# Fitting an antibody to a Nitrospira steroid isomerase

The starting design is an antibody Fv that sits against a putative steroid delta-isomerase from Nitrospira, mainly through CDR-H3 of its heavy chain (HC) and CDR-L1 of its light chain (LC).

Starting design: VH: QVQLVQSGAEVKKPGASVKVSCKASGYDFTAATIHWVRQAPGQGLEWMGRIIPDNGETKYAPRLQDRVTMTRDTSTSTVYMELSSLRSEDTAVYYCARGMLFFGGSYAYWGQGTTVTVSS VL: DVVMTQSPLSLPVTLGQPASISCKSSQSVLNDYGHTFLNWFQQRPGQSPRRLIYEVSNHDSGVPDRFSGSGSGTDFTLKISRVEAEDVGVYYCMQALQDPPTFGQGTRLEIK

Target: MTSENIPTVVAGYFTAIGEKDPDAWVACFAEQGTSYEPGAPAPLRGHVVLRQFLVEVLGAFEKIAMTQDHVFQSGNRVAVKFTGRGTGKNGRQVLFEGIDVFEINQAGKIQTMWGYWNPAALMAQLQA

Modelled complex:
Amino acid sequence: MTSENIPTVVAGYFTAIGEKDPDAWVACFAEQGTSYEPGAPAPLRGHVVLRQFLVEVLGAFEKIAMTQDHVFQSGNRVAVKFTGRGTGKNGRQVLFEGIDVFEINQAGKIQTMWGYWNPAALMAQLQA
Amino acid sequence: QVQLVQSGAEVKKPGASVKVSCKASGYDFTAATIHWVRQAPGQGLEWMGRIIPDNGETKYAPRLQDRVTMTRDTSTSTVYMELSSLRSEDTAVYYCARGMLFFGGSYAYWGQGTTVTVSS
Amino acid sequence: DVVMTQSPLSLPVTLGQPASISCKSSQSVLNDYGHTFLNWFQQRPGQSPRRLIYEVSNHDSGVPDRFSGSGSGTDFTLKISRVEAEDVGVYYCMQALQDPPTFGQGTRLEIK
Repeated sequence: MTSENIPTVVAGYFTAIGEKDPDAWVACFAEQGTSYEPGAPAPLRGHVVLRQFLVEVLGAFEKIAMTQDHVFQSGNRVAVKFTGRGTGKNGRQVLFEGIDVFEINQAGKIQTMWGYWNPAALMAQLQA
Repeated sequence: QVQLVQSGAEVKKPGASVKVSCKASGYDFTAATIHWVRQAPGQGLEWMGRIIPDNGETKYAPRLQDRVTMTRDTSTSTVYMELSSLRSEDTAVYYCARGMLFFGGSYAYWGQGTTVTVSS
Repeated sequence: DVVMTQSPLSLPVTLGQPASISCKSSQSVLNDYGHTFLNWFQQRPGQSPRRLIYEVSNHDSGVPDRFSGSGSGTDFTLKISRVEAEDVGVYYCMQALQDPPTFGQGTRLEIK
């Protein structure tokens, strides 16, 4: 049921994270797509900075798996409650969760994403 | 235990080129950027450019873009900065520094510096 | 580019006395999440820059408590509560919000 309610591009977004595939991840975004990430200094506009952001996040993980716990869609907007689980490069088990909100354009690409998660809490698990 | 180790001092004549290396260790080389910053004697810090080691993409300071080239070798975790058509005003200490988009990580680690002297 | 302006550029201080360095940015360095990307660096004679403070007021590892950072908006301050001999050097502020990051001109701290 929940997987049938999730747009293909949004499912691909989370799959790419779990597969540690930054090229597949940025391909989910429009070419000038924007992501608002709480861990970044400024909005991430375009594939170059989007890719680098994910590469930096993934660089802290040995393994990562993303679960979409709840999905809500209204028109071209999708909200996803997610859980991330993994093993950090420090050998520690990591658990984090948050909400990502997506705006999908007419070509079926992510035009805008707003992330709601706690980067300090995640980094504390990865740095110890 | 993040370390950036640079190549040794260089003395060059005007018109020559110099290539400085920066070898990274202690982290996933492709998971951060490398910036180059230089400092002429008695002067402040001047940003020269940066390279994204994962895909090799670069951005250069406009004043230098005609003369600077940055490259990387992921197999040796090393970034190179090459400056051509050297002038006496290029005499400086050249630093590499690790950049990150995540807050709290930008420029926390610097190389030891490479002195480049341009004289006739 | 964001212009960072420091004052004073030269700061002679008597040992044991406080020191204060001002840094002003040409525009806000605050992101949409309320984080301010203003860092401070110390460069001792003959050495690489060392980051002291990130995001206005957070100490890097090993930075003595006598150093403190403060400020908001476009106005920032680095304070040394009691200057010690090893504090001699040049201090730089840097904004890390916009690409490229940019540095202030530097403040040379010397012991009188």

Numbering runs sequentially along each chain. Binder residues are marked HC or LC, and unmarked residues belong to the target.

HC Leu101 and HC Phe102 lie against the helix carrying Phe53, and their backbones hydrogen-bond to Glu56. HC Phe103 meets Gly39 and Pro119, while HC Asp54 forms a salt bridge with Arg51. LC Tyr33 hydrogen-bonds to the backbones of Tyr36 and Gly115.

All structures and binding effects here are model predictions, so experiments might show something different.

## CDR-H3 and the surrounding loops

Round 1. What happens to affinity on changing HC phenylalanine 102 to isoleucine, LC asparagine 31 to serine and LC aspartate 32 to lysine?

Result: Predicted affinity falls, so the start remains the parent sequence, the best design so far. HC Phe102 had touched Phe53, Val57, Trp117 and Met123, and LC Asn31 had bonded to the Ala40 backbone. The variant cannot be placed reliably, leaving its contacts unknown.

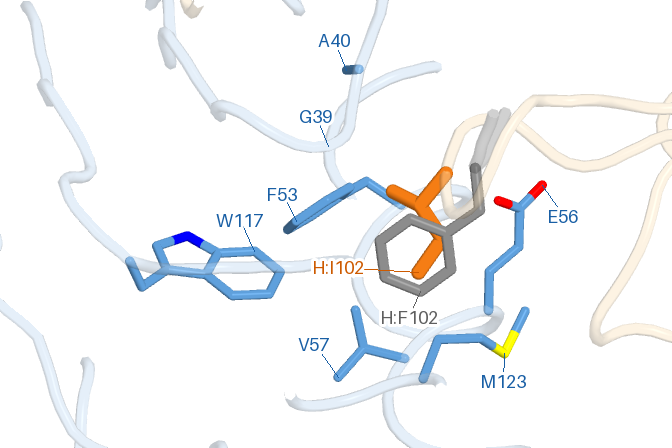
HC phenylalanine 102 to isoleucine, with the old side chain gray, the new one orange and target residues, including Phe53 and Trp117, blue. Here and below, any dashes link polar atoms that lie close in one sampled model; the discussion ignores those that don't recur across predictions.

Round 2. Is changing HC alanine 31 to serine, HC glutamate 57 to isoleucine and HC methionine 100 to leucine harmful or helpful to the complex?

Result: Helpful in the model, and this becomes the parent sequence. HC Ser31 and HC Leu100 keep their predecessors' contacts with Val55 and Glu56, while HC Ile57 leaves Val48. The pose shifts, bringing HC Phe103 onto Phe53 and letting LC Asn31 bond to the Pro38 backbone. That reseating may explain the gain.

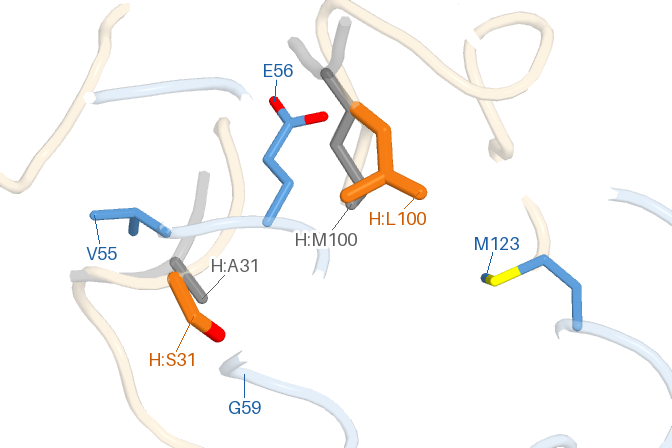
HC alanine 31 to serine and HC methionine 100 to leucine, with Val55 and Glu56.

Round 3. Should changing HC glycine 105 to leucine and LC histidine 35 to valine be considered a downgrade?

Result: Yes, a predicted downgrade, and the parent stays. The leucine finds new contacts with Met123 and Gln127, but the valine only grazes Pro38, where histidine rested against both Pro38 and Pro119. The lost proline packing may outweigh the addition.

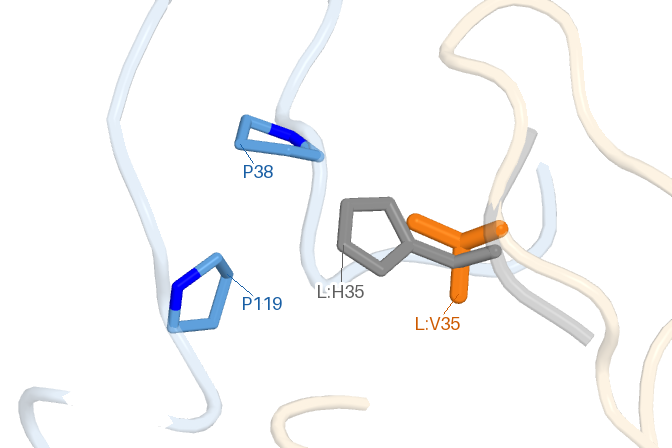
LC histidine 35 to valine, with Pro38 and Pro119.

## CDR-L2 and the target's helices

Round 4. How does affinity respond to changing HC phenylalanine 103 to glycine and LC glutamate 55 to phenylalanine?

Result: Computed affinity rises, and both replacements carry forward. The glycine keeps the backbone bond to Gly39 but gives up the ring's packing, and HC Phe102 moves onto Trp117 and Met123. Where glutamate only skimmed Ala120, LC Phe55 covers Pro119, Ala120 and Met123, a nonpolar patch that plausibly suits a ring better than a charge.

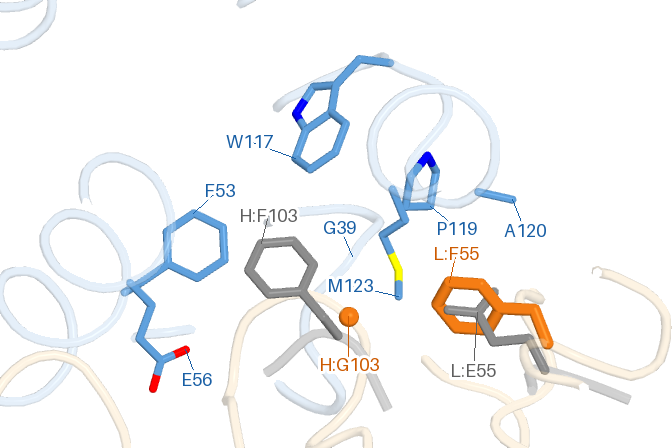
HC phenylalanine 103 to glycine and LC glutamate 55 to phenylalanine, with Gly39, Pro119 and Met123.

Round 5. Does changing HC leucine 101 to isoleucine, LC aspartate 32 to glycine and LC aspartate 60 to alanine harm or help?

Result: Neither; the prediction is roughly neutral, and the parent is kept. Isoleucine preserves the contacts with Gln52, Phe53 and Glu56. LC Gly32 loses contact with Pro43, and LC position 60 stays at the fringe of Gln127.

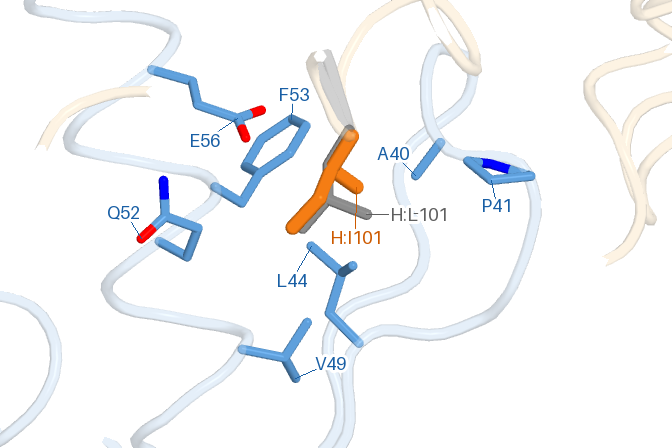
HC leucine 101 to isoleucine, with Gln52, Phe53 and Glu56.

Round 6. Is changing LC phenylalanine 55 to tyrosine and LC serine 61 to arginine a step down from the parent sequence?

Result: No, essentially a lateral move in the model, so the parent stays. Tyrosine holds Pro119 and Ala120 but loses Met123. Arginine gives up a bond to Ala128 and lies against Arg92, where charge repulsion may offset the added packing.

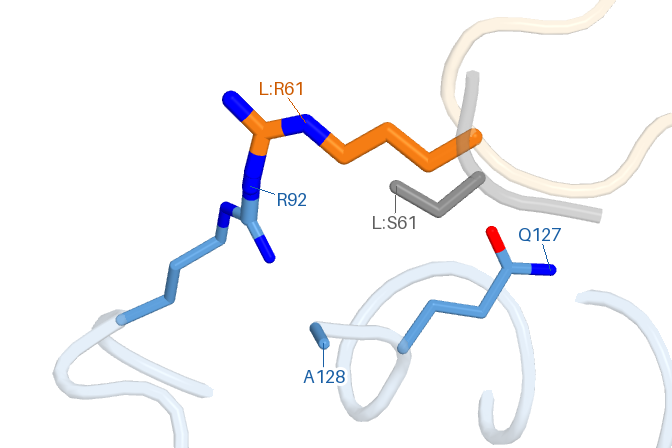
LC serine 61 to arginine, with Arg92, Gln127 and Ala128.

## The Glu56 helix and the light-chain contacts

Round 7. What happens to affinity on changing HC leucine 100 to asparagine, LC tyrosine 33 to leucine and LC tyrosine 54 to leucine?

Result: Predicted affinity falls sharply, and the variant is dropped. HC Asn100 hydrogen-bonds to Glu56, but the antibody sits differently. LC Leu33 abandons the Tyr36 and Gly115 site for Lys20, Pro22 and Leu58, while LC Leu54 leaves Ala120 and Met123 for Gln52. The tyrosines may help set the orientation.

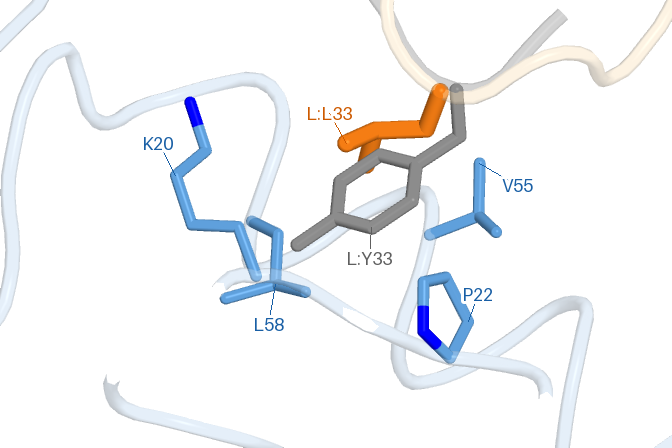
LC tyrosine 33 to leucine, with the old binder laid onto the new pose by Lys20, Pro22 and Leu58.

Round 8. Is changing HC leucine 101 to isoleucine, LC histidine 35 to isoleucine and LC leucine 97 to phenylalanine harmful or helpful?

Result: Harmful, by prediction, and the parent stands. HC Ile101 loses Phe53 and its packing against Glu56, while both LC replacements keep their proline partners. The same HC replacement held its contacts in round 5, so its fit seems to depend on context.

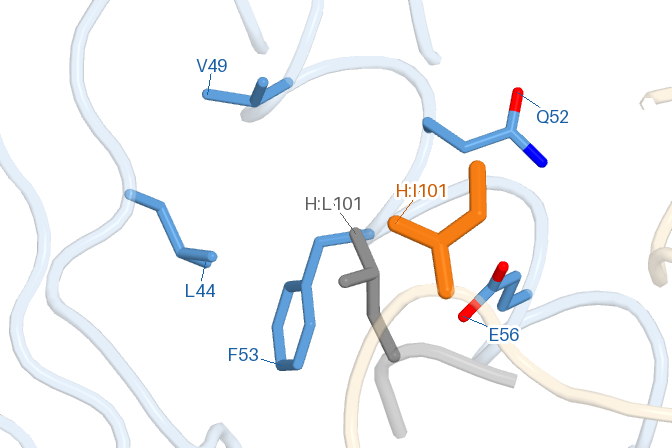
HC leucine 101 to isoleucine, with Leu44, Gln52 and Phe53.

Round 9. Would changing HC serine 31 to lysine, LC phenylalanine 55 to glutamate and LC aspartate 60 to asparagine count as a downgrade?

Result: Yes, a large computed downgrade, which is discarded. No dependable pose emerges. Returning a charge to the nonpolar Pro119 patch is one possible cause, and placing a long lysine beside Val55 is another.

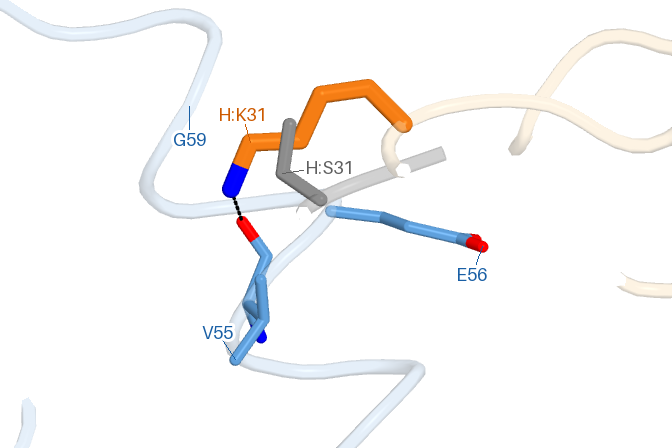
HC serine 31 to lysine, with Val55, Glu56 and Gly59.

Round 10. Where does affinity go on changing HC leucine 101 to histidine and LC tyrosine 33 to leucine?

Result: Modelled affinity falls steeply, leaving the parent in place. Histidine adds a bond to Glu56 but loses Gln52 and Phe53, and HC Phe102 loses its own Glu56 bond. LC Leu33, lacking a hydroxyl, gives up the bonds to Tyr36 and Gly115.

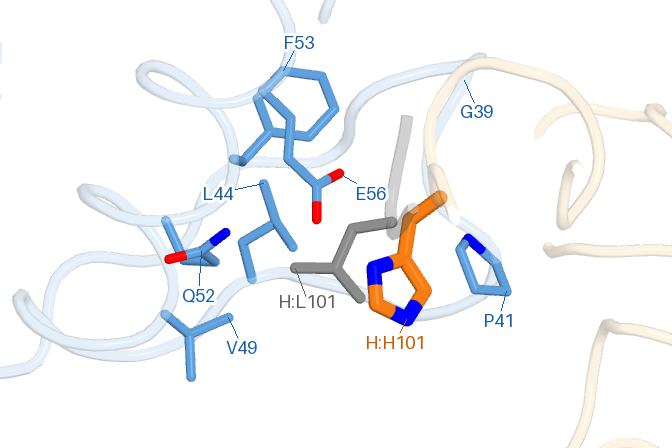
HC leucine 101 to histidine, with Gln52, Phe53 and Glu56.

Round 11. Is the complex harmed or helped by changing HC leucine 101 to isoleucine, LC phenylalanine 55 to glutamate and LC aspartate 60 to alanine?

Result: Greatly harmed in the model, and nothing carries forward. LC Glu55 makes no lasting contact, and LC His35 comes away from Pro38 and Pro119. The other two replacements appeared in the neutral round 5, which points toward the glutamate without isolating it.

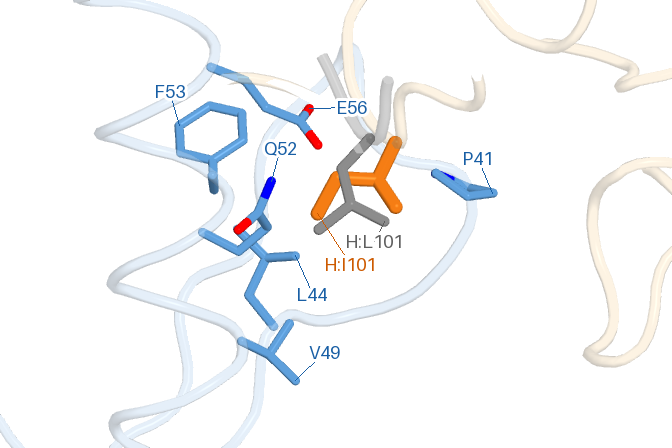
HC leucine 101 to isoleucine, with Pro41, Phe53 and Glu56.

Round 12. Is changing HC leucine 100 to aspartate, LC aspartate 32 to serine and LC tyrosine 33 to lysine a downgrade?

Result: Yes, a predicted downgrade, so the parent remains. Lysine keeps the bond to Gly115 but loses Tyr36, which serine only brushes. HC Asp100 leaves Glu56 for Met123, perhaps through charge repulsion, and the neighboring backbone bonds to Glu56 disappear.

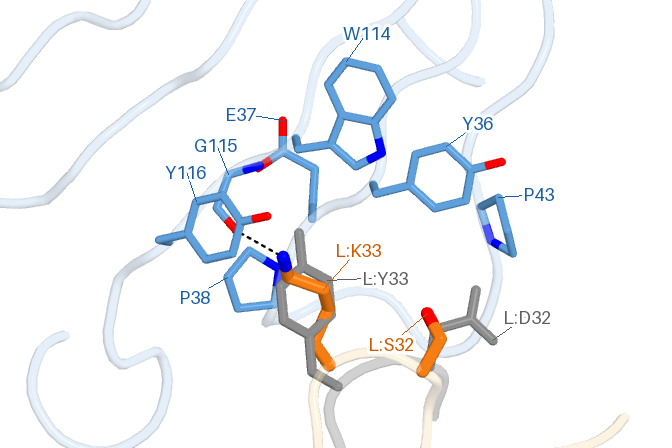
LC tyrosine 33 to lysine and LC aspartate 32 to serine, with Tyr36, Pro38 and Gly115.

## Around Tyr36, Gly39 and Trp117

Round 13. What happens to affinity on changing HC glycine 103 to leucine, LC aspartate 32 to isoleucine and LC leucine 97 to phenylalanine?

Result: Predicted affinity rises, giving a new parent sequence. HC Leu103 trades the Gly39 bond for packing against Trp117, Pro119 and Met123, while HC Leu101 gains Leu44 and HC Phe102 gains Leu126. LC Ile32 meets Tyr36 instead of Pro43, and LC Phe97 stays on Pro41. Broader nonpolar burial probably contributes.

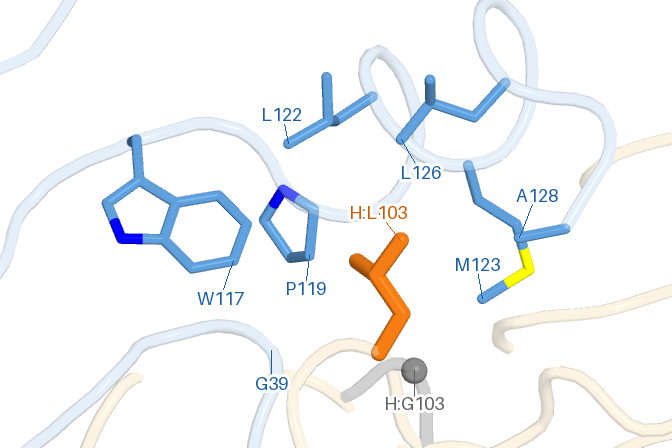
HC glycine 103 to leucine, with Trp117, Pro119 and Met123.

Round 14. Is changing HC glycine 104 to aspartate, LC tyrosine 33 to histidine and LC asparagine 58 to valine harmful or helpful?

Result: Very harmful, as computed, and the parent is retained. HC Asp104 loses glycine's backbone bond to Gly39, possibly because the loop needs glycine's flexibility. Histidine bonds to Gly115 but no longer to Tyr36. LC position 58 hardly reaches Ala120 either way.

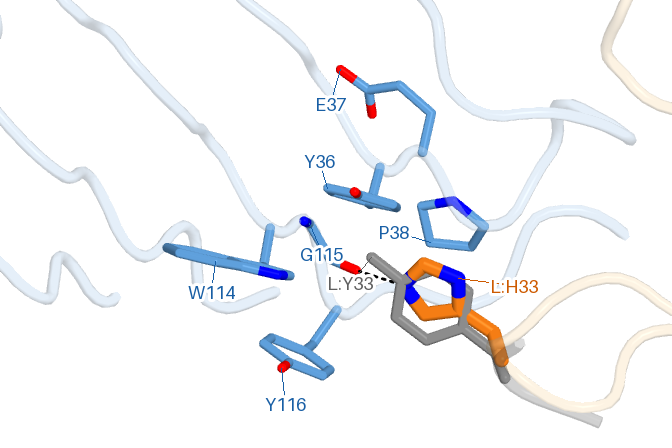
LC tyrosine 33 to histidine, with Tyr36 and Gly115.

Round 15. Should we consider changing HC arginine 98 to asparagine, HC leucine 100 to tryptophan and HC leucine 103 to phenylalanine a downgrade?

Result: Yes, the model predicts a downgrade, and the parent stays. HC Phe103 adds Phe53, Val57 and a Gly39 bond, but HC Leu101 loses Leu44, Gln52 and Phe53. Tryptophan scarcely meets Glu56, and asparagine loses a faint contact with Ala128. The larger rings may crowd the loop.

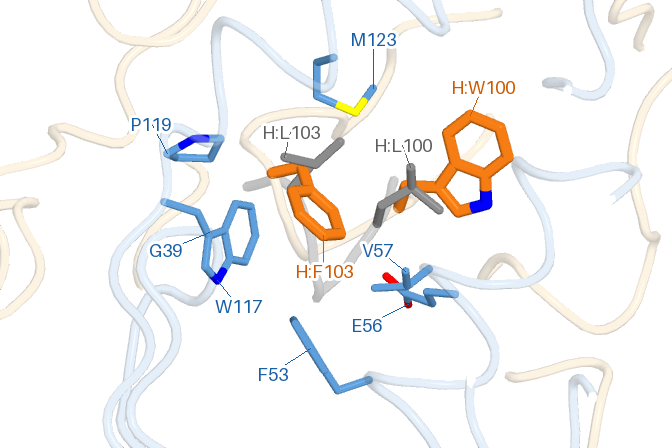
HC leucine 103 to phenylalanine and HC leucine 100 to tryptophan, with Phe53, Glu56 and Trp117.

Round 16. How does affinity respond to changing HC asparagine 55 to aspartate, HC glycine 99 to alanine and LC tyrosine 33 to phenylalanine?

Result: Expected affinity falls, and the parent is kept. Both HC positions remain marginal contacts. Phenylalanine preserves tyrosine's packing but loses the bonds to Tyr36 and Gly115, suggesting that the hydroxyl matters, although HC Leu101 also slips off Phe53.

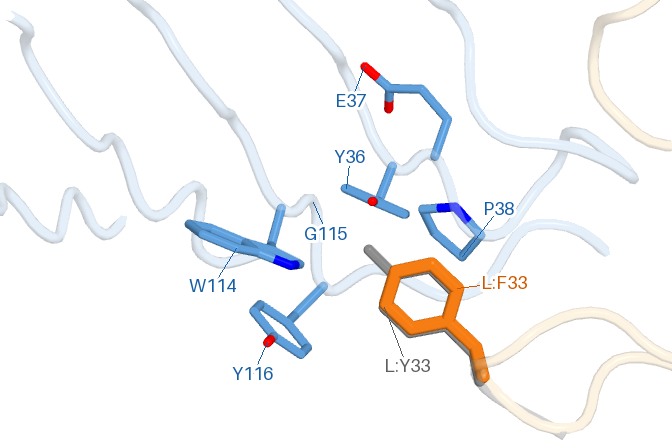
LC tyrosine 33 to phenylalanine, with Tyr36, Pro38 and Gly115.

## The whole interface

The best design comes from round 13, builds on rounds 2 and 4, and is predicted to bind far better than the start, with a confidently modelled interface.

Final design: VH: QVQLVQSGAEVKKPGASVKVSCKASGYDFTSATIHWVRQAPGQGLEWMGRIIPDNGITKYAPRLQDRVTMTRDTSTSTVYMELSSLRSEDTAVYYCARGLLFLGGSYAYWGQGTTVTVSS VL: DVVMTQSPLSLPVTLGQPASISCKSSQSVLNIYGHTFLNWFQQRPGQSPRRLIYFVSNHDSGVPDRFSGSGSGTDFTLKISRVEAEDVGVYYCMQAFQDPPTFGQGTRLEIK

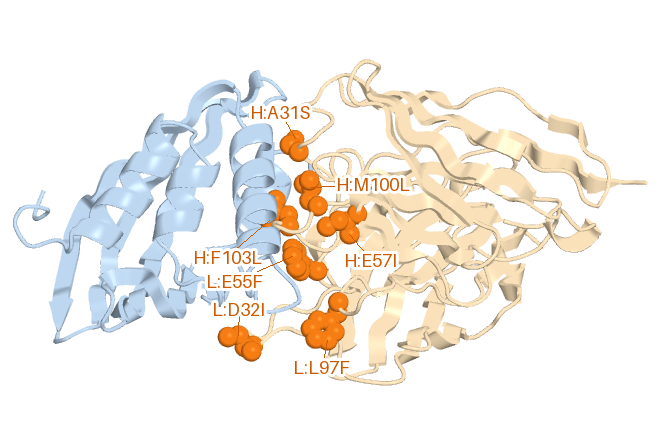
The final complex, with the target pale blue, the binder pale orange and side chains that differ from the start as orange spheres.

The predictions favor a nonpolar CDR-H3 tip: HC Leu101 and HC Phe102 against Phe53, with their backbones bonded to Glu56, then a moderately sized HC Leu103 against Trp117 and a flexible HC Gly104 bonded to Gly39. They also favor LC Tyr33, whose ring packs while its hydroxyl reaches the target backbone, LC His35 against Pro38 and Pro119, and an aromatic ring at LC position 55 over Pro119 and Ala120.

Because the replacements come in groups, these individual preferences are inferences. They argue against acidic side chains at LC position 55 or HC positions 100 and 104, against replacing LC Tyr33, and against extra CDR-H3 bulk that gains contacts at a neighbor's expense.